Substitutions in a minibinder against a Haloferax DUF7344 domain-containing protein

The binder covers a largely helical, hydrophobic surface of a DUF7344 domain-containing protein from Haloferax, with charged residues along its edges. The binder has 67 residues and two helices. Both lie against the target's C-terminal helix, and the first also reaches helical segments nearer the N-terminus and a neighboring strand.

Target sequence: MSTIGSAERSPASTDELFDILGDHRRRAIIAELGSQTSPVTLFGLAGTLSQRDPSHRGLVDEELVVTLHHVHLPKLDRAGLVEYDPSLQLVTFETCISDIGESVSDVESELDAVRDALA

Starting binder sequence: SREIRARALEILIKILMLLAEAFSILDMERRRPRPDEFPTPKNRARLERITRQIEDLIEELKRVLAQ

Folding the sequences together gives this model.
Amino acid sequence: MSTIGSAERSPASTDELFDILGDHRRRAIIAELGSQTSPVTLFGLAGTLSQRDPSHRGLVDEELVVTLHHVHLPKLDRAGLVEYDPSLQLVTFETCISDIGESVSDVESELDAVRDALA
Amino acid sequence: SREIRARALEILIKILMLLAEAFSILDMERRRPRPDEFPTPKNRARLERITRQIEDLIEELKRVLAQ
Repeated sequence: MSTIGSAERSPASTDELFDILGDHRRRAIIAELGSQTSPVTLFGLAGTLSQRDPSHRGLVDEELVVTLHHVHLPKLDRAGLVEYDPSLQLVTFETCISDIGESVSDVESELDAVRDALA
Repeated sequence: SREIRARALEILIKILMLLAEAFSILDMERRRPRPDEFPTPKNRARLERITRQIEDLIEELKRVLAQ
């Protein structure tokens, strides 16, 4: 994968999806965006996610805002799972039915590799 | 619809997490110094359960995508 990867929005391979979605916060972001109408503001998303942490009793986790803006949303945007506009601080959950369908054959191949290891 | 897309992505995420667990188990087994039983019976049972879960989720994902 040494040469793909500039800042472009390419569909992620299954391996790239695994790396990106291995972080529990990115999984929570996707789950939350799937339950809401788009677009969602950076601060709105951070507020909703902060409420899942009992230590934040209605407050926005400022560290979460920073990491969403600089780390998580850019990674999700590069993978094509969201569209993040950092200037407007708006997040849109992208429609990827065809991209998800392409992932089916990839996950079937990975399952076959596990099965082969068990044989 | 947005609900269908979110459902499909949720299922895909579950599959990917189970695959990650499966490969982590296999990597751990590969690092054993004397792998005369590969995988151990305990880890074979875990991998077999994970495989069945993934199979069920792939079937569900295909149903959701066909909507």

All structures are modeled, and the effects on binding are estimates that no experiment has tested. Each trial alters the template, meaning the best binder so far, and substitutions carry forward only where stated.

Trial 1 changes A to M at position 8 and L to D at position 19, both in the first helix. Predicted affinity falls. M8 keeps target I100 and adds I97. L19 rests against target V107 and E110, whereas D19 retains V107 but brings a negative charge near E110. Repulsion is a plausible cause, although the substitutions are not separated.

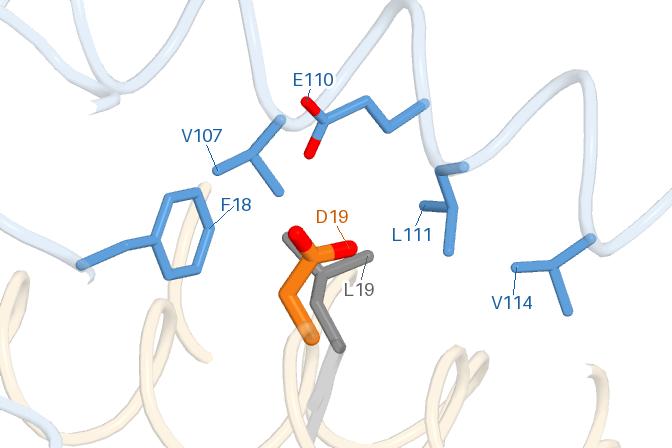
L to D at position 19, with the old side chain gray, the new one orange, and target residues including V107 and E110 blue. The close-ups each come from a single predicted structure, whose polar contacts are dashed; some don't hold up in repeat predictions, and the text doesn't count them.

Trial 2 combines I to W at position 4, in the first helix, with T to D at position 51, in the second. The pair is computed to be unfavorable. W4 gains target I97, and D51 keeps target L111 while forming a salt bridge with R115. These gains may not repay placing a carboxylate against leucine and losing some packing elsewhere.

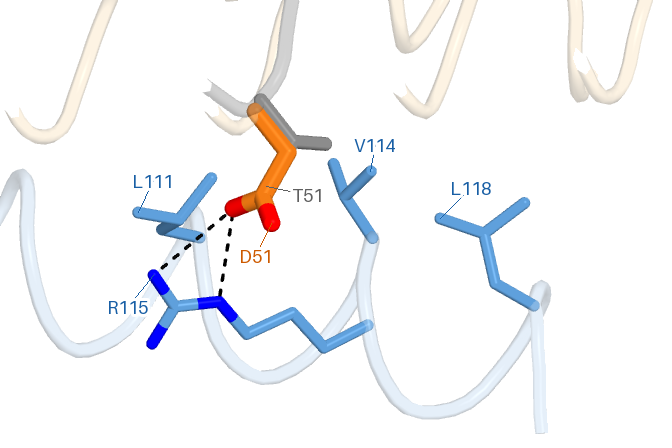
T to D at position 51, beside target L111 and R115.

Trial 3 changes I to V at position 13, in the first helix, and T to I at position 51. Predicted affinity is about level. I13 contacts target L21, R27 and I30, but the shorter valine only grazes I30. I51 adds target V114 and R115 to L111. The changes may offset each other, or each may matter little.

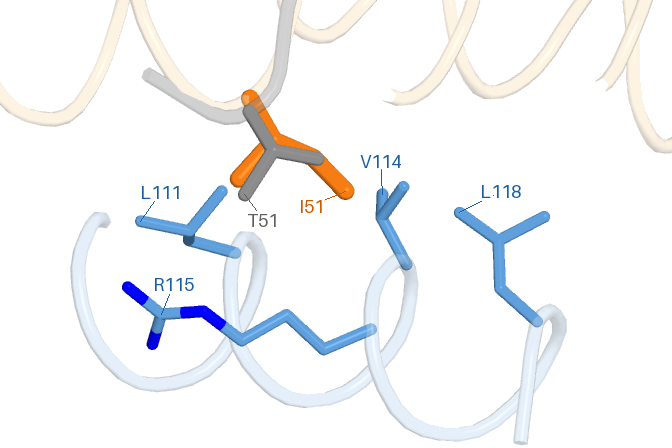
T to I at position 51, with target L111, V114 and R115.

Trial 4 introduces L to F at position 9 and I to Q at position 54, one in each helix. By the model, this variant is far less likely to bind. In the template, L9 sits among target I30, L81 and F93, and I54 meets target L111. The variant cannot be placed reliably, so crowding by phenylalanine and lost hydrophobic packing at glutamine remain conjectures.

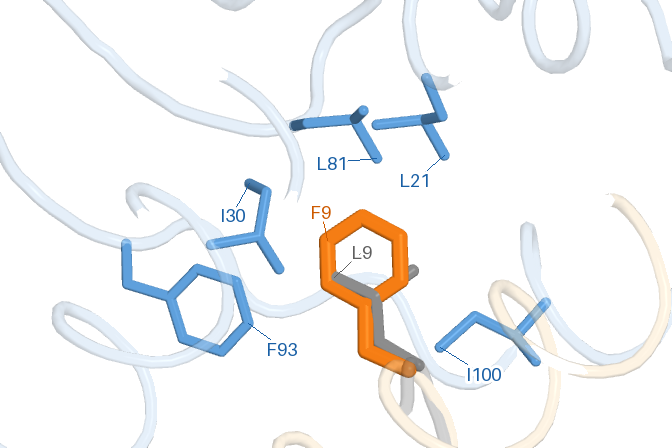
L to F at position 9, overlaid on the template's pose, near target I30, L81 and F93.

Trial 5 changes R to V at position 44 and T to F at position 51, both in the second helix. Predicted affinity falls sharply. R44 normally lies against target L118 and hydrogen-bonds to its backbone, a bond valine's side chain cannot make. Phenylalanine may also be too bulky beside target L111, but no dependable binding geometry emerges to test either idea.

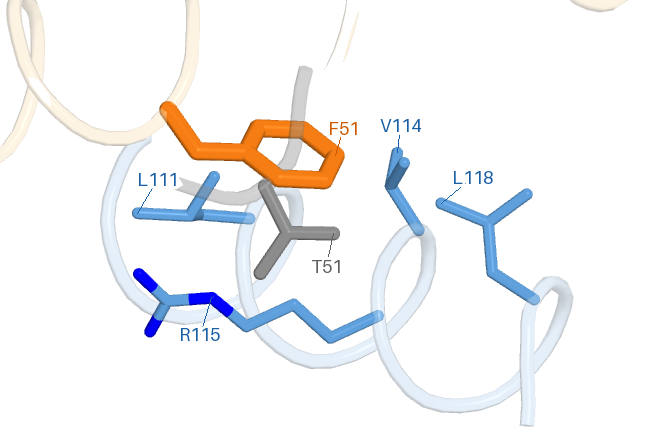
T to F at position 51, near target L111, V114, R115 and L118.

Trial 6 pairs I to W at position 58 with K to M at position 62, further along the second helix. Together they are predicted to be very harmful. I58 fits against target V107 and E108, while K62 touches target V104 and forms a salt bridge with E108. The variant's placement is uncertain; added bulk, lost charge or both could be responsible.

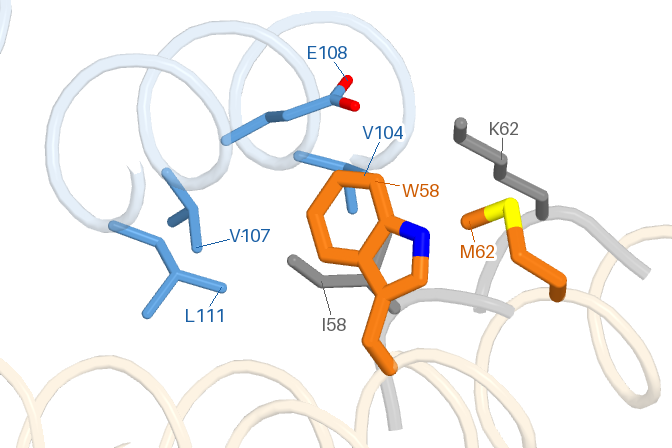
I to W at position 58 and K to M at position 62, with target V104, V107 and E108.

Trial 7 changes P to L at position 39, in the connecting loop, and I to K at position 54. The result is computed to be strongly unfavorable. In the template, these positions cover target L118 and L111, respectively. No reliable complex is obtained. Removing proline could loosen the loop, and lysine would put a charge on a hydrophobic contact.

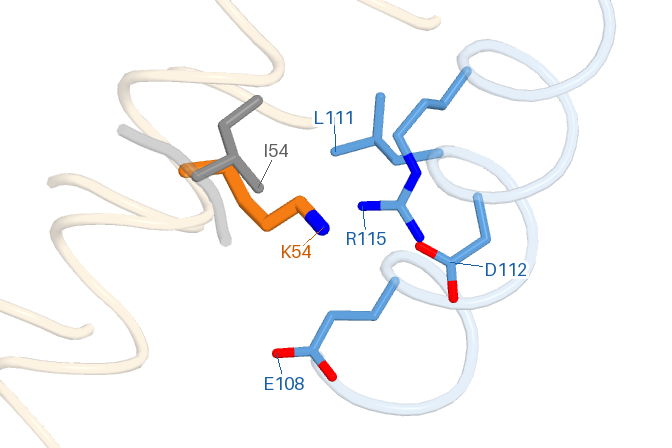
I to K at position 54, near target E108, L111, D112 and R115.

Trial 8 changes R to N at position 5 and M to D at position 17, both in the first helix. Predicted affinity rises. N5 preserves the contact with target T95 and adds a hydrogen bond to its backbone, while binder R2 gains a backbone hydrogen bond with T95. D17 replaces methionine's packing against target R27 with a salt bridge. Either polar match could explain the gain, and both substitutions enter the template.

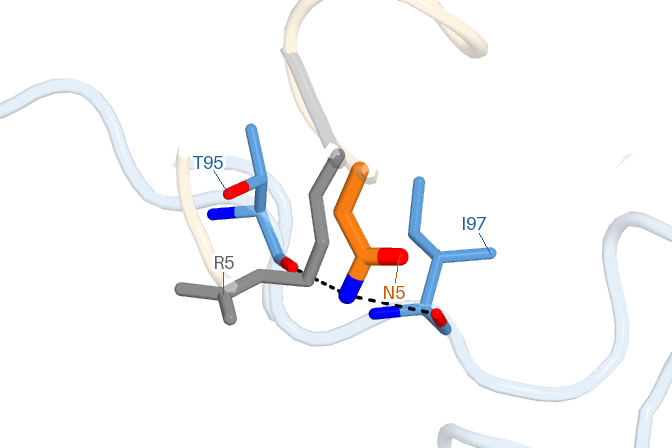
R to N at position 5, with the old binder overlaid on the new pose, beside target T95 and I97.

Trial 9 tests I to W at position 58 alone. The variant is much less likely to bind, by the model. Isoleucine's packing against target V107 and E108 gives way to an unresolved arrangement. Tryptophan is therefore sufficient for a large loss even with binder K62 intact, probably because its rings do not fit against the target helix.

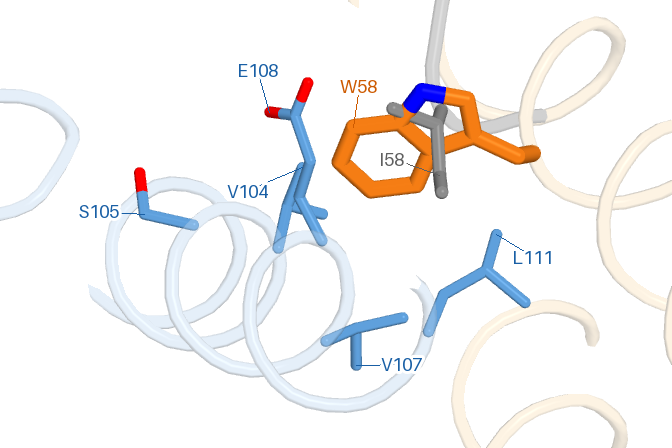
I to W at position 58, among target V104, V107, E108 and L111.

Trial 10 changes I to E at position 13, and predicted affinity falls steeply. Glutamate forms a salt bridge with target R27 but gives up I30, and binder R2 loses its bond to target T95. The site appears to need nonpolar packing more than another acidic partner for R27, which binder D17 already engages.

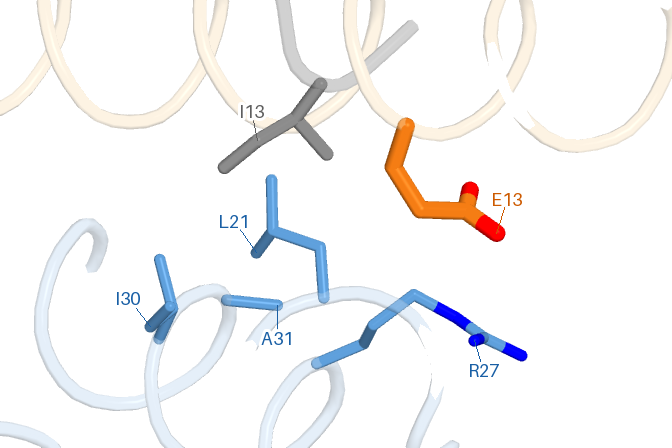
I to E at position 13, with target L21, R27 and I30.

Trial 11 changes I to T at position 4. This is predicted to be helpful, and T4 joins the template. Neither side chain touches the target consistently, so the contacts do not explain the gain. A more polar residue may simply suit a position away from the interface.

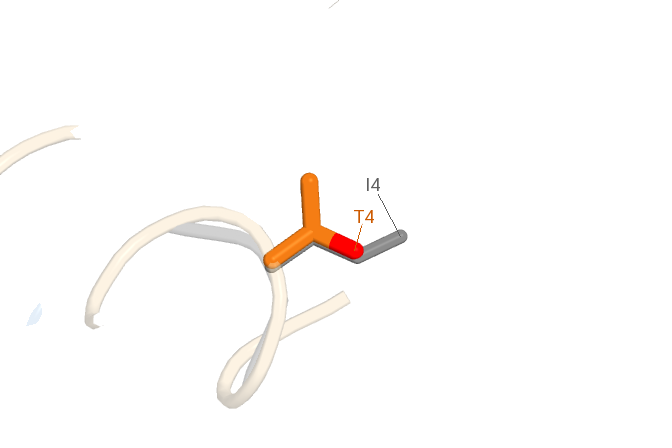
I to T at position 4, with no target residue close enough to draw.

Trial 12 combines L to V at position 19 with I to W at position 54. The combination is computed to be highly unfavorable. V19 no longer holds target V107 and E110. W54 spreads from target L111 onto E110 and V114 and hydrogen-bonds to the V107 backbone, but binder A22 and F23 lose target V114 and A113, respectively. Tryptophan may gain its contacts at the first helix's expense.

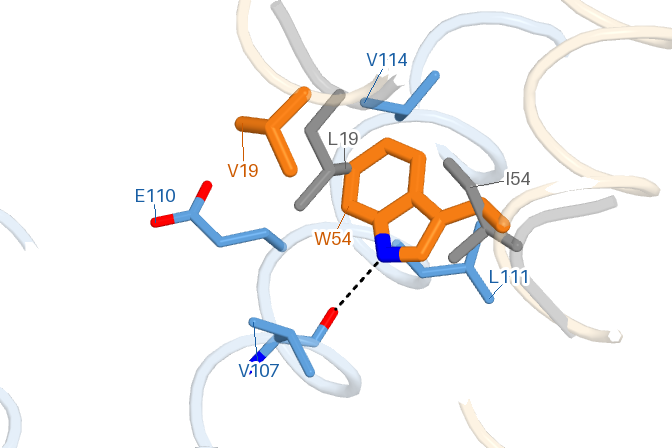
I to W at position 54 and L to V at position 19, with target V107, E110, L111 and V114.

Trial 13 changes A to R at position 20, in the first helix, and L to Y at position 65, near the end of the second. Predicted affinity falls markedly. Alanine only brushes target R27, whereas R20 reaches target F18 and brings a positive charge close to R27. Y65 exchanges target G101 for I97 and I100. Repulsion between the arginines is plausible, though tyrosine may contribute.

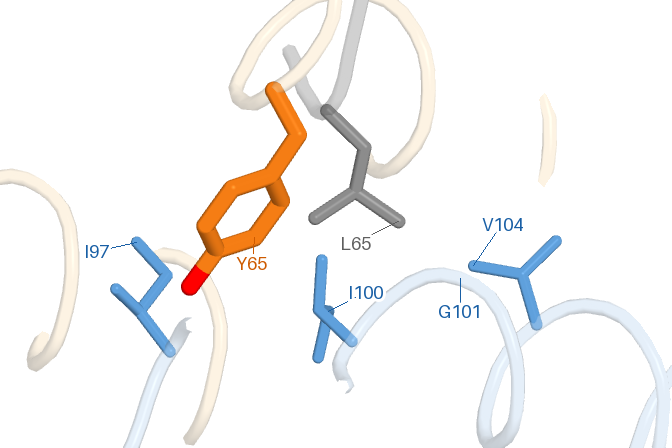
L to Y at position 65, near target I97, I100 and G101.

Trial 14 introduces D to S at position 17 and I to M at position 54. By the model, binding becomes far less likely. S17 offers target R27 a hydrogen bond in place of a salt bridge, while M54 still meets target L111. Lost charge pairing is the more evident explanation, but flexible methionine may also fit less well than isoleucine.

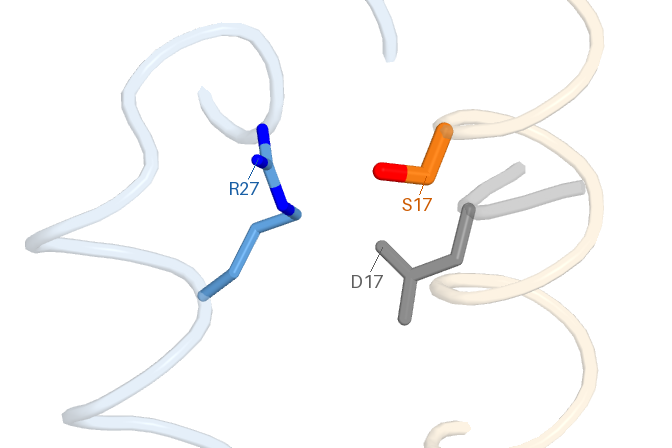
D to S at position 17, beside target R27.

Trial 15 changes A to S at position 6 and E to M at position 10, both in the first helix. The pair is computed to be favorable, and both are carried forward. S6, like alanine, makes only glancing contact. E10 has no persistent partner, but M10 lies across target I30, G34 and F93. Covering this nonpolar patch is a reasonable explanation, although neither substitution is tested alone.

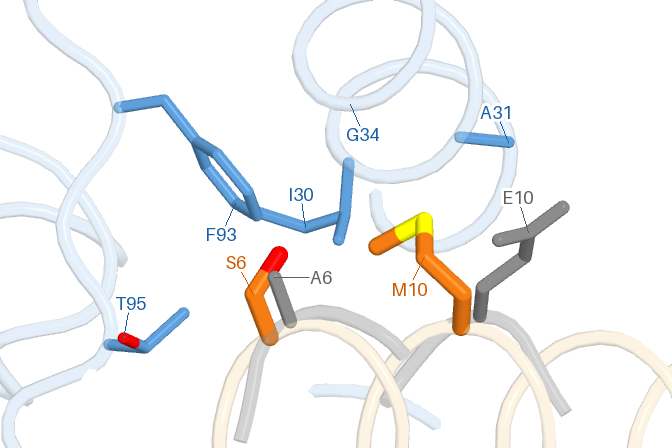
E to M at position 10 and A to S at position 6, with target I30, G34, F93 and T95.

Trial 16 changes L to V at position 12 and I to F at position 13, neighbors in the first helix. They are predicted to be very harmful together. V12 loses target S103 and scarcely reaches I100; F13 keeps target L21 and I30 but loses R27. Binder R2 also releases target E94 and T95, and binder M10 loses F93, suggesting that the helix seats differently.

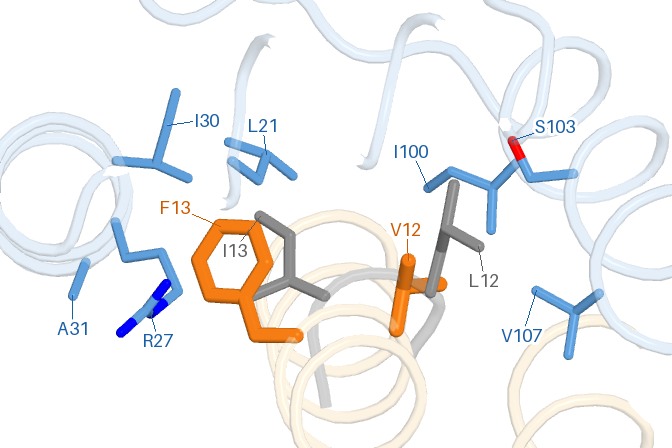
I to F at position 13 and L to V at position 12, near target L21, R27, I30, I100 and S103.

Trial 17 pairs L to I at position 26, late in the first helix, with T to I at position 51. Predicted affinity hardly moves, and the template stays. I26 retains target V114 and A117. I51 again adds target V114 and R115, but binder E55 loses its packing on R115, so contact may be mostly redistributed.

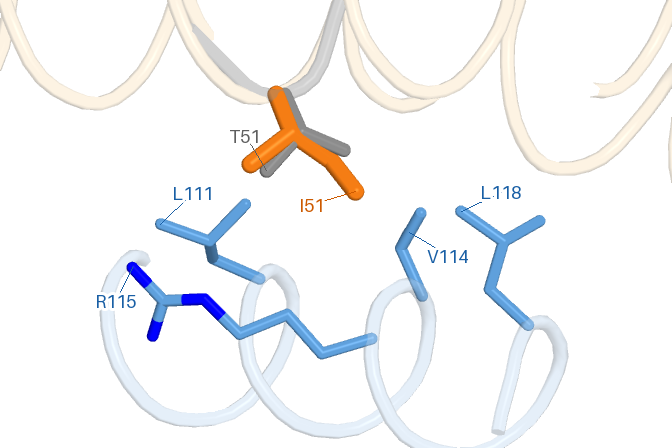
T to I at position 51, among target L111, V114, R115 and L118.

Trial 18 tests L to I at position 26 alone. It is predicted to be harmless, with no clear benefit, and is not retained. Both isomers cover target V114 and A117. Comparison with trial 17 suggests that isoleucine at position 51 is also roughly neutral, despite its extra contacts.

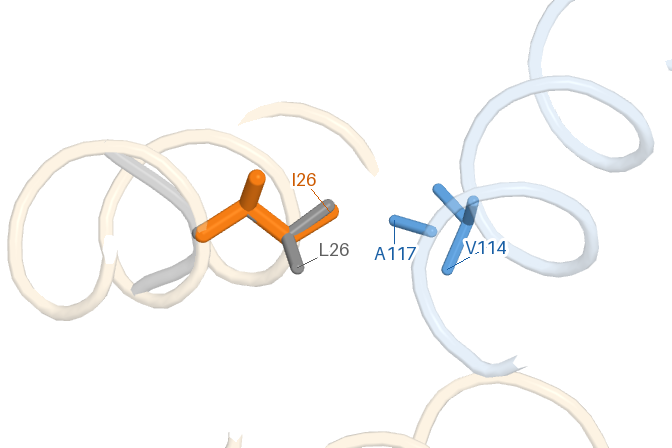
L to I at position 26, beside target V114 and A117.

The best design is the template from trial 15, which the model finds far more likely to bind than the starting binder. It carries I to T at position 4, R to N at position 5, A to S at position 6, E to M at position 10 and M to D at position 17.

Final binder sequence: SRETNSRALMILIKILDLLAEAFSILDMERRRPRPDEFPTPKNRARLERITRQIEDLIEELKRVLAQ

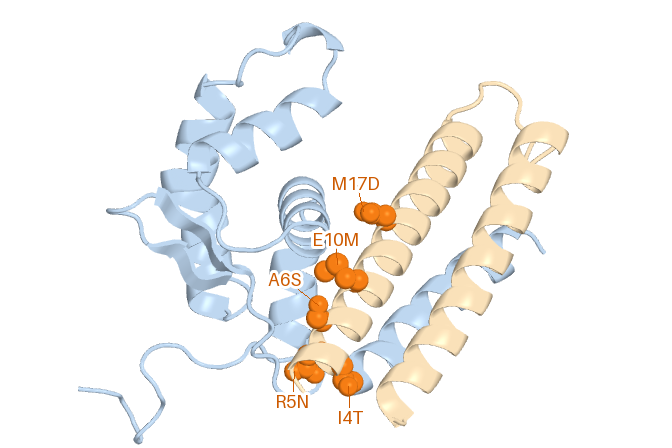
The final complex, with the target pale blue, the binder pale orange and side chains that differ from the start as orange spheres.

Against this target, the predictions favor an aliphatic core with matched polar groups at its edges. Binder L9, M10, I13 and L16 cover the patch around target L21, I30 and F93, while binder L12, L19, I54 and I58 follow the target's C-terminal helix. Around them, the favored design has an acid at position 17 for target R27, a hydrogen-bonding side chain at position 5 for the target T95 backbone, and threonine at position 4, off the interface. It keeps the bond from binder R44 to target L118 and the salt bridges from binder E55 and K62 to target R115 and E108. Positions 26 and 51 tolerate isoleucine.

The clearest things to avoid are tryptophan at position 58 and glutamate at position 13. Paired substitutions also argue, less directly, against like charges beside target R27 or E110, replacing binder I54, shortening binder L12 or L19, and putting aromatic rings into sites that smaller side chains already fill.